Biochemist: The target is a nucleotidyltransferase family protein from Pseudomonas.

Target sequence: MNRDRTLNLLEKCKPELGKRFGVVRLALFGSTVRDDARPDSDVDILVAFDGPATSERYFGVQFYLEDLLGSSVDLVTEKALRPELKPFIEAEAMNV

Starting binder: SFREEVKEAASELISGFPGDYRKFLDKFLDEIIDAAENGASKKELYKIAIDNFDKHFGDNGDPADKELFHKTMFKLIKLVLEKKKAAQ

The two are predicted to dock like this:
């Protein structure tokens, strides 16, 4: 799936993710944001929640995004992101 | 058999975890296999994962470790669902 299509879908679903799961940040990174992903690549997505990243929230967002995008999603939360990786991911991340 | 196929495919996902964590994942896998054999929906498998995770970690644990467990448990559910569909 290309970058622009993925960003459009994420932008449209963000309000529902906020309402249902407490998502306050939703961003695309990795090969999809660089527009060099292969068709079967995982879509790398960064999220932040307005509270704890509970199992209900994590699995809920994971399943929702895989159904929406029709692709495997690698869901990463800000709170679990290793500090040494954060600058690299933030440099390329595109928020919606 | 369905159980044997699922367990063979799951071994790579689970084998990298240390003892107590591997035991937890093996038990979780047995539960979702049993549930899937009895017709459990995706939502029911998802609830089993939530309940097992909360019982095991509670409010404790390193966020990165917890996220790795979430990802692994999600992959195990997908595997069970894919193998169940293929067996139909």
């Amino acid at each position: 799936m290309n970058r622009d299509r993925t960003l459009n879908l994420l932008e449209k679903c963000k309000p529902e993710l906020g309402k249902r799961f407490g998502v306050v940040r939703l961003a695309l990174f990795g090969s999809t944001v660089r527009d060099d992903a292969r068709p079967d690549s995982d879509v790398d997505i960064l999220v932040a929640f307005d509270g704890p990243a509970t199992s209900e929230r994590y699995f809920g967002v994971q399943f929702y995004l895989e159904d929406l995008l029709g692709s495997s999603v690698d869901l990463v939360t800000e709170k679990a992101l290793r500090p040494e990786l954060k600058p690299f991911i933030e440099a390329e991340a595109m928020n919606v | 058999s369905f159980r044997e196929e699922v367990k063979e495919a799951a071994s790579e996902l689970i084998s990298g975890f240390p003892g107590d964590y591997r035991k937890f994942l093996d038990k979780f896998l047995d539960e979702i296999i049993d549930a899937a054999e009895n017709g459990a929906s995706k939502k029911e498998l998802y609830k089993i994962a939530i309940d097992n995770f909360d019982k095991h970690f509670g409010d404790n644990g390193d966020p990165a470790d917890k996220e790795l467990f979430h990802k692994t448990m999600f992959k195990l559910i997908k595997l069970v669902l894919e193998k169940k569909k293929a067996a139909q």

Structural biologist: All structures and changes in binding discussed here are computed predictions, not laboratory measurements.

Biochemist: In the binder's helix 4, K71 forms a salt bridge with target D74. What does K71H do?

Structural biologist: It scores below the starting design. Histidine hydrogen-bonds to target Y58, D74 and the L75 backbone, but the salt bridge goes, as does some packing elsewhere. A mostly neutral ring probably cannot replace lysine's charge.

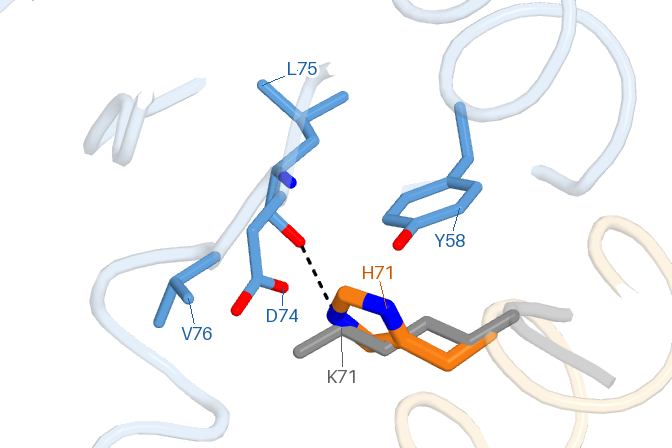
K71H beside target Y58, D74, L75 and V76, with the old side chain gray, the new one orange and target residues blue. These views use one predicted model apiece and draw its polar contacts as dashes; some don't hold up in repeat predictions, and the text doesn't count them.

Biochemist: Binder A49, in helix 3, rests against target F59. How does A49I fare?

Structural biologist: The modelled interaction gets weaker. Isoleucine still reaches F59, but binder Y46 loses its packing there and its hydrogen bonds to the target backbone at E56 and G60. The extra bulk may push the surfaces apart.

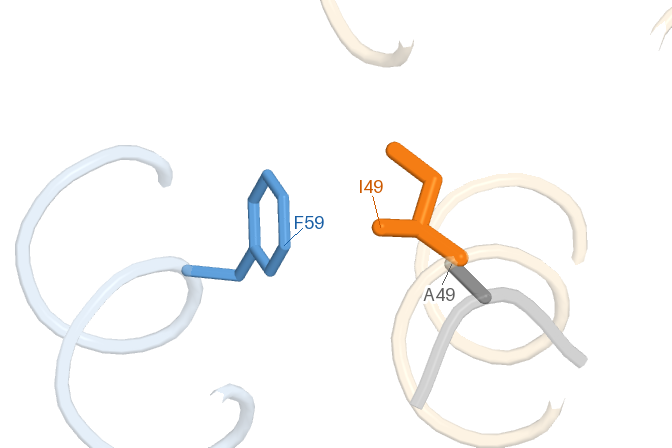
A49I and target F59.

Biochemist: And A49K, at that same contact with target F59?

Structural biologist: Predicted affinity decreases sharply, and no reliable bound arrangement emerges. There are no contacts to interpret, though a long, charged side chain plausibly fits badly against that ring. Alanine stays.

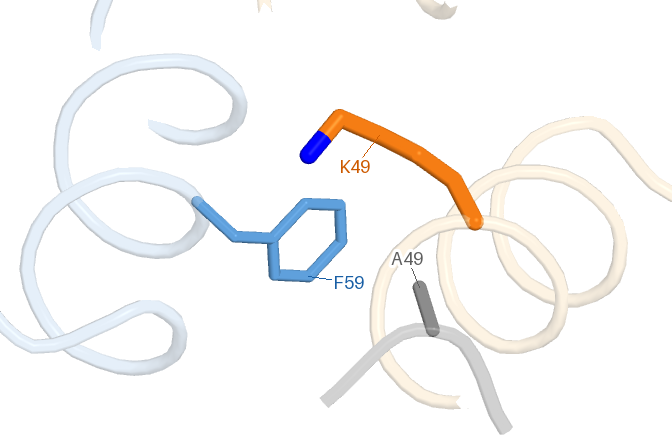
A49K with target F59.

Biochemist: Binder K42, also in helix 3, lies against target F63. What about K42R?

Structural biologist: The modelled interface improves, making this the new parent, the design that mutants are built on and compared with. Arginine keeps the F63 contact and adds a salt bridge to target D67. Its broad, charged tip seems suited to an aromatic ring bordered by acid.

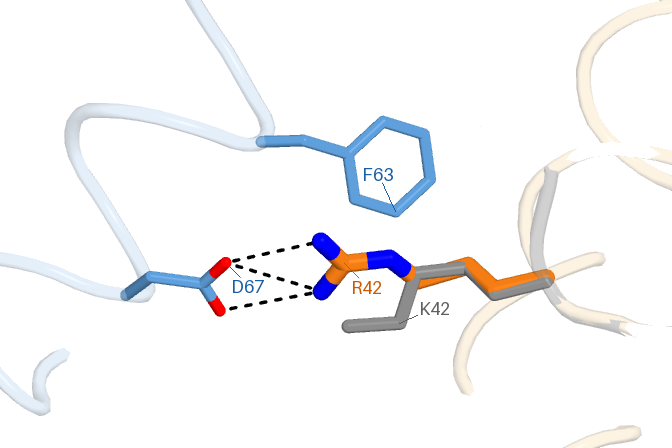
K42R next to target F63 and D67.

Biochemist: V80, in binder helix 4, has no consistent contact with the target. Does V80A matter?

Structural biologist: It scores about level with the parent. Alanine makes no lasting contact either, which likely explains the indifference. Valine is retained.

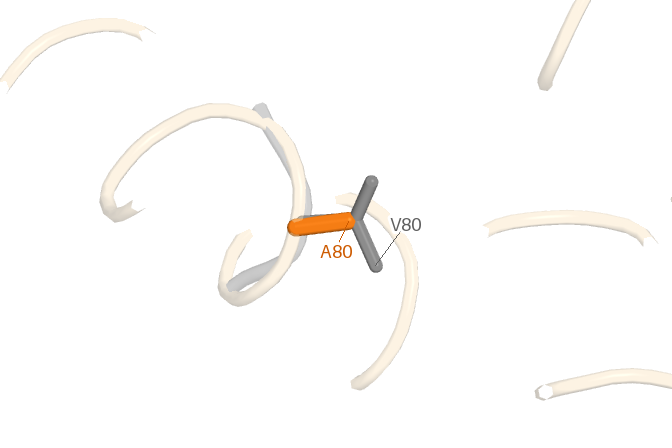
V80A, with no target residue near enough to draw.

Biochemist: Binder R42 contacts target F63 and D67, while I77 in helix 4 only grazes F63. What happens with R42Y/I77Q?

Structural biologist: The pair is computed to be strongly unfavorable, and the binder has no dependable placement. Tyrosine removes a positive charge and glutamine puts a polar group near an aromatic surface, but their effects cannot be separated.

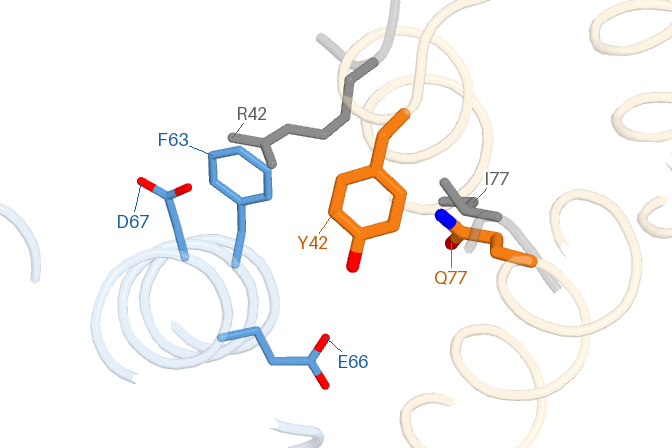
R42Y/I77Q with target F63, E66 and D67.

Biochemist: Back to binder K71 and its salt bridge with target D74. How about K71T?

Structural biologist: That scores far below the parent. Threonine hydrogen-bonds to target Y58 but leaves D74 unpaired, and binder E67 stops packing against target T77. Together with the histidine result, this suggests that the position needs lysine's reach and charge.

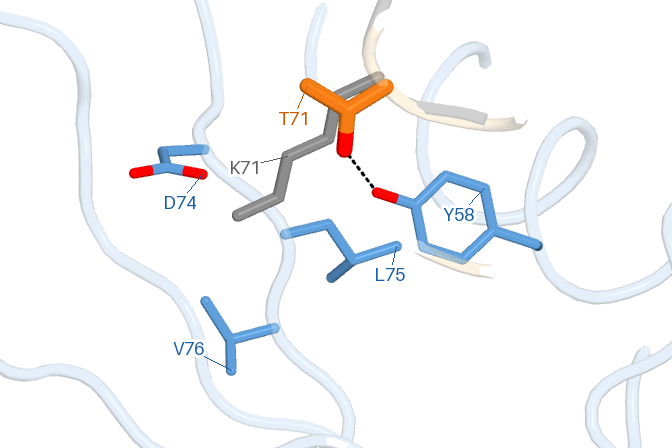
K71T near target Y58, D74, L75 and V76.

Biochemist: P63, in binder helix 4, brushes target K79 and A80. What does P63E give?

Structural biologist: Predicted affinity increases, and the substitution is carried forward. Glutamate packs against A80. Its charge may complement nearby K79, or replacing proline may suit the helix, but no salt bridge appears and the contacts leave the reason open.

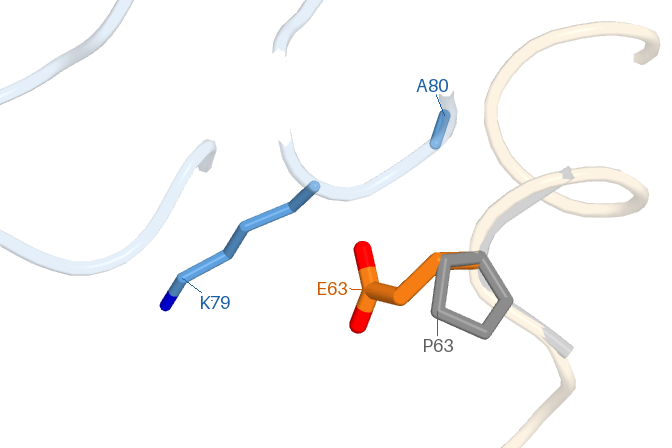
P63E beside target K79 and A80.

Biochemist: Binder Y46, in helix 3, lies against target F59 and F63 and hydrogen-bonds to the E56 backbone. What comes of Y46K?

Structural biologist: The modelled interaction gets stronger, so this becomes the parent. Lysine gives up the hydrogen bond but still touches both rings, presumably through its hydrocarbon stem. Binder D54 now hydrogen-bonds to target S55 while binder H70 ceases to, and binder I77 settles against target F63. A slimmer side chain may let the helices seat better.

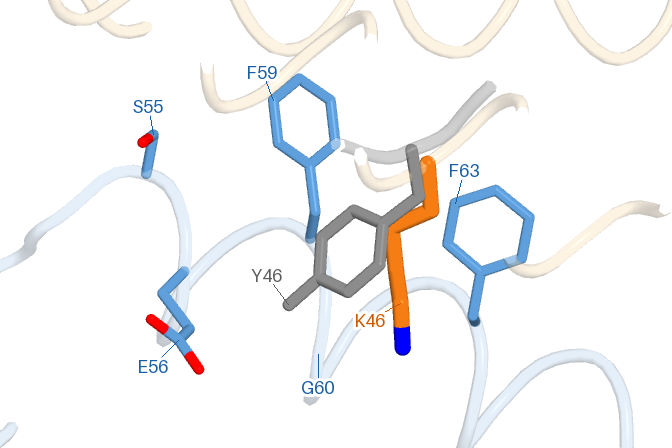
Y46K among target S55, E56, F59, G60 and F63.

Biochemist: Binder R42 still contacts target F63 and D67. What if R42K reverses the earlier substitution?

Structural biologist: Predicted affinity is essentially unchanged. In this background lysine both packs on F63 and pairs with D67, so the salt bridge may matter more than which basic residue supplies it. The parent keeps arginine.

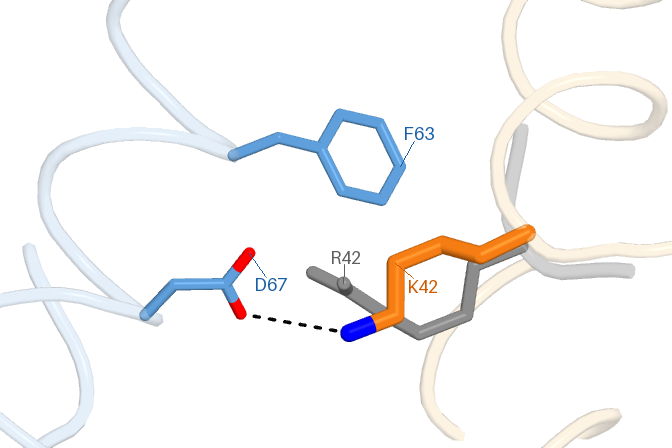
R42K with target F63 and D67.

Biochemist: Binder E63 now only skims target K79 and A80, while H70 in helix 4 sits against target S55, Y58 and F59. How does E63R/H70F do?

Structural biologist: The modelled interface deteriorates badly. Phenylalanine keeps the same partners as histidine. Arginine packs against K79 and A80, bringing positive charges close together. That repulsion is a plausible cause, though this mutant alone cannot assign blame.

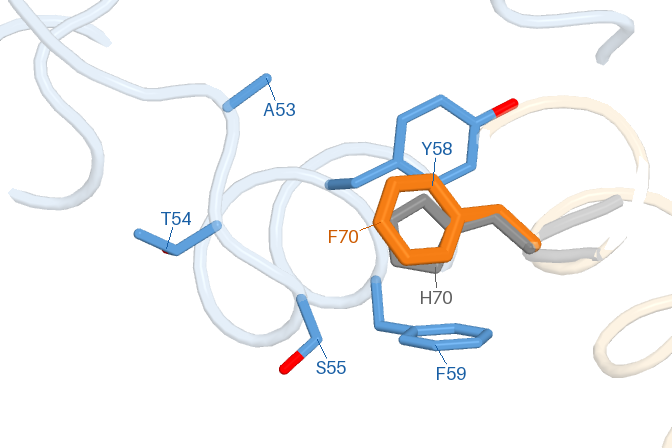
The H70F substitution with target A53, T54, S55, Y58 and F59.

Biochemist: And E63D alone, at that light contact with target K79 and A80?

Structural biologist: It scores much like the parent. Aspartate packs against both residues and preserves the negative charge, so the acid's length seems unimportant. Glutamate remains.

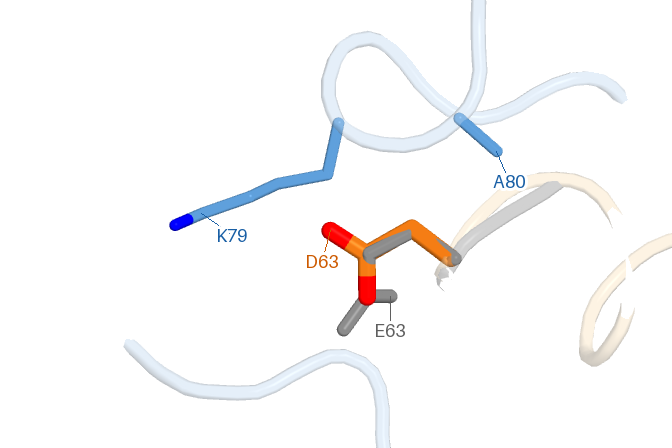
E63D beside target K79 and A80.

Biochemist: What about A49D, where the binder's alanine meets target F59?

Structural biologist: It is computed to be highly unfavorable. Aspartate still touches F59, but binder K46 loses target F63, binder M73 loses target F59, and the hydrogen bond from binder D54 to target S55 disappears. Isoleucine, lysine and aspartate together suggest a tight spot that resists bulk, and charge even more.

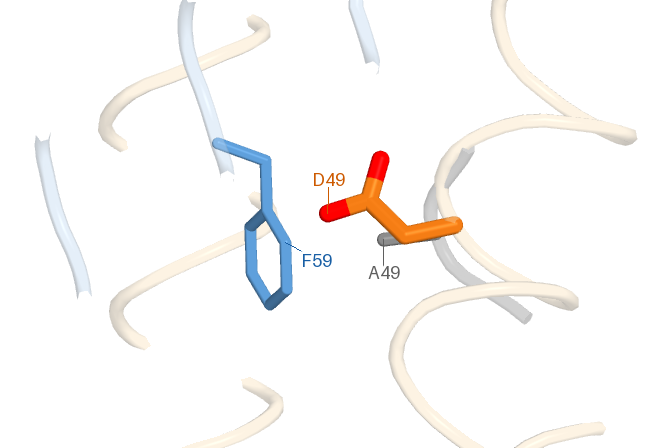
A49D against target F59.

Biochemist: Binder R42 engages target F63 and D67, and binder H70 contacts target S55, Y58 and F59. What follows from R42A/H70S?

Structural biologist: Predicted affinity decreases steeply. Alanine loses the salt bridge and scarcely reaches F63, while serine keeps Y58 and F59 but loses S55. Shortening probably leaves gaps, although either substitution could dominate.

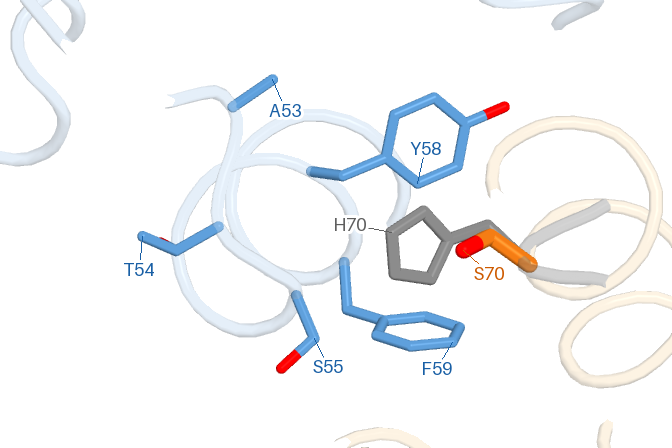
The H70S substitution with target A53, T54, S55, Y58 and F59.

Biochemist: F74, in binder helix 4, packs against target F59, Q62, F63 and E66. How does F74H compare?

Structural biologist: The modelled interaction holds about steady. Histidine still touches F59, Q62 and F63, and hydrogen-bonds to E66. That bond may offset the loss of a more hydrophobic ring. The parent is unchanged.

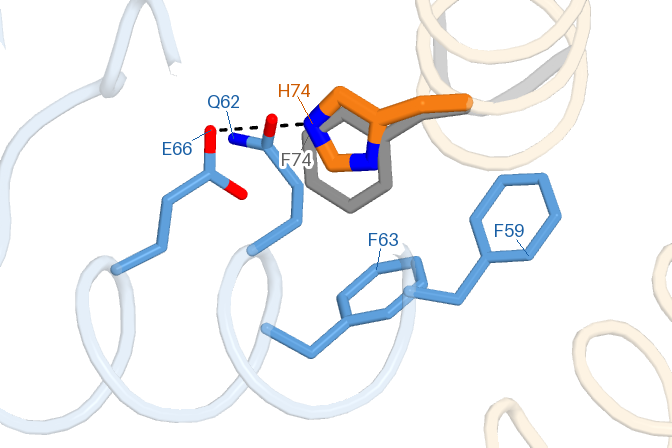
F74H among target F59, Q62, F63 and E66.

Biochemist: Binder E67, in helix 4, packs against target Y58, V76, T77 and A80, and hydrogen-bonds to the side chain and backbone of T77. What does E67H do?

Structural biologist: It scores below the parent. Histidine keeps V76 and A80 and bonds to the target's L75 backbone, but loses Y58 and T77. Elsewhere, binder R42 gains a bond to the target's F63 backbone and binder E63 packs against target K79. These apparently cannot replace the carboxylate's hold on T77.

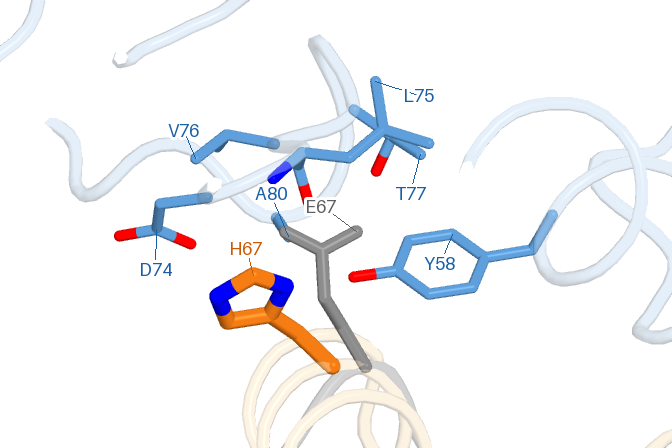
E67H with target Y58, D74, L75, V76, T77 and A80.

Biochemist: K78, in binder helix 4, makes a salt bridge with target E66 and a hydrogen bond to target S72. And K78M?

Structural biologist: Predicted affinity hardly moves. Methionine loses both interactions and makes only glancing contact with target F63 and E66, so those polar links seem dispensable. Lysine stays in the parent.

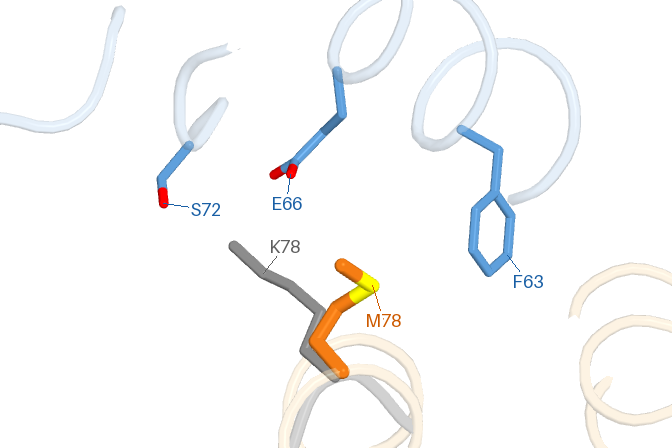
K78M near target F63, E66 and S72.

Biochemist: Binder H70 lies against target S55, Y58 and F59, and binder F74 against target F59, Q62, F63 and E66. What about H70F/F74H?

Structural biologist: The modelled interface improves, and both substitutions are kept. F70 retains histidine's partners and adds target T54. H74 packs against Q62 and F63 and hydrogen-bonds to E66, but no longer touches F59. Binder R42 gains a salt bridge to target E66 as binder K78 loses its own. Binder K71 also bonds to the target's L75 backbone, and binder E63 packs against target K79.

Since F74H alone made little difference, the gain likely comes from F70 covering the aromatic patch better, perhaps helped by H74. It also makes arginine the likelier problem in E63R/H70F.

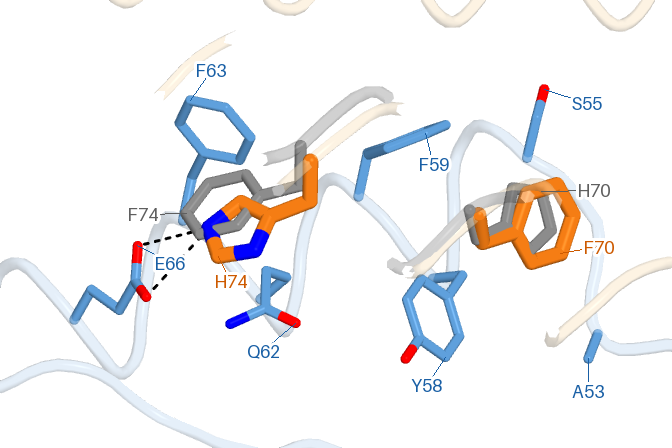
H70F/F74H with target A53, S55, Y58, F59, Q62, F63 and E66.

Biochemist: Which design comes out best overall?

Structural biologist: That one, carrying K42R/Y46K/P63E/H70F/F74H. It scores far above the starting design, and its interface is predicted with confidence.

Final binder: SFREEVKEAASELISGFPGDYRKFLDKFLDEIIDAAENGASRKELKKIAIDNFDKHFGDNGDEADKELFFKTMHKLIKLVLEKKKAAQ

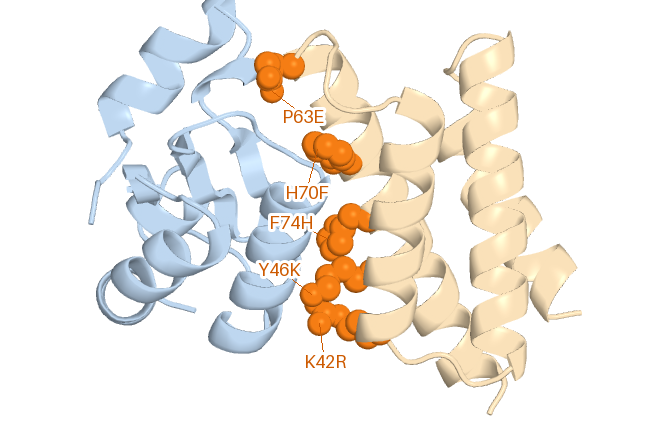
The whole final complex, with the target pale blue, the binder pale orange and side chains that differ from the start as orange spheres.

Biochemist: So what does this target want from a binder?

Structural biologist: The predictions favor close packing over the target's Y58, F59 and F63, with matched polar groups around them. On the binder, that means a small alanine at 49, lysine over tyrosine at 46, and phenylalanine at 70, at least alongside histidine at 74. Binder I50, F53, M73 and I77 complete the packing and D54 bonds to target S55, though none was varied alone.

Around that patch, the predictions favor a basic residue at binder 42 for target D67 and E66, lysine at 71 for target D74, glutamate at 67 for target T77, and either acid at 63 near target K79. Binder positions 78 and 80 tolerated the substitutions tried. They argue against bulk or charge at binder 49, against losing the charged side chains at 67 and 71, and against shortening 42 and 70 together. A positive charge facing target K79 is probably best avoided too.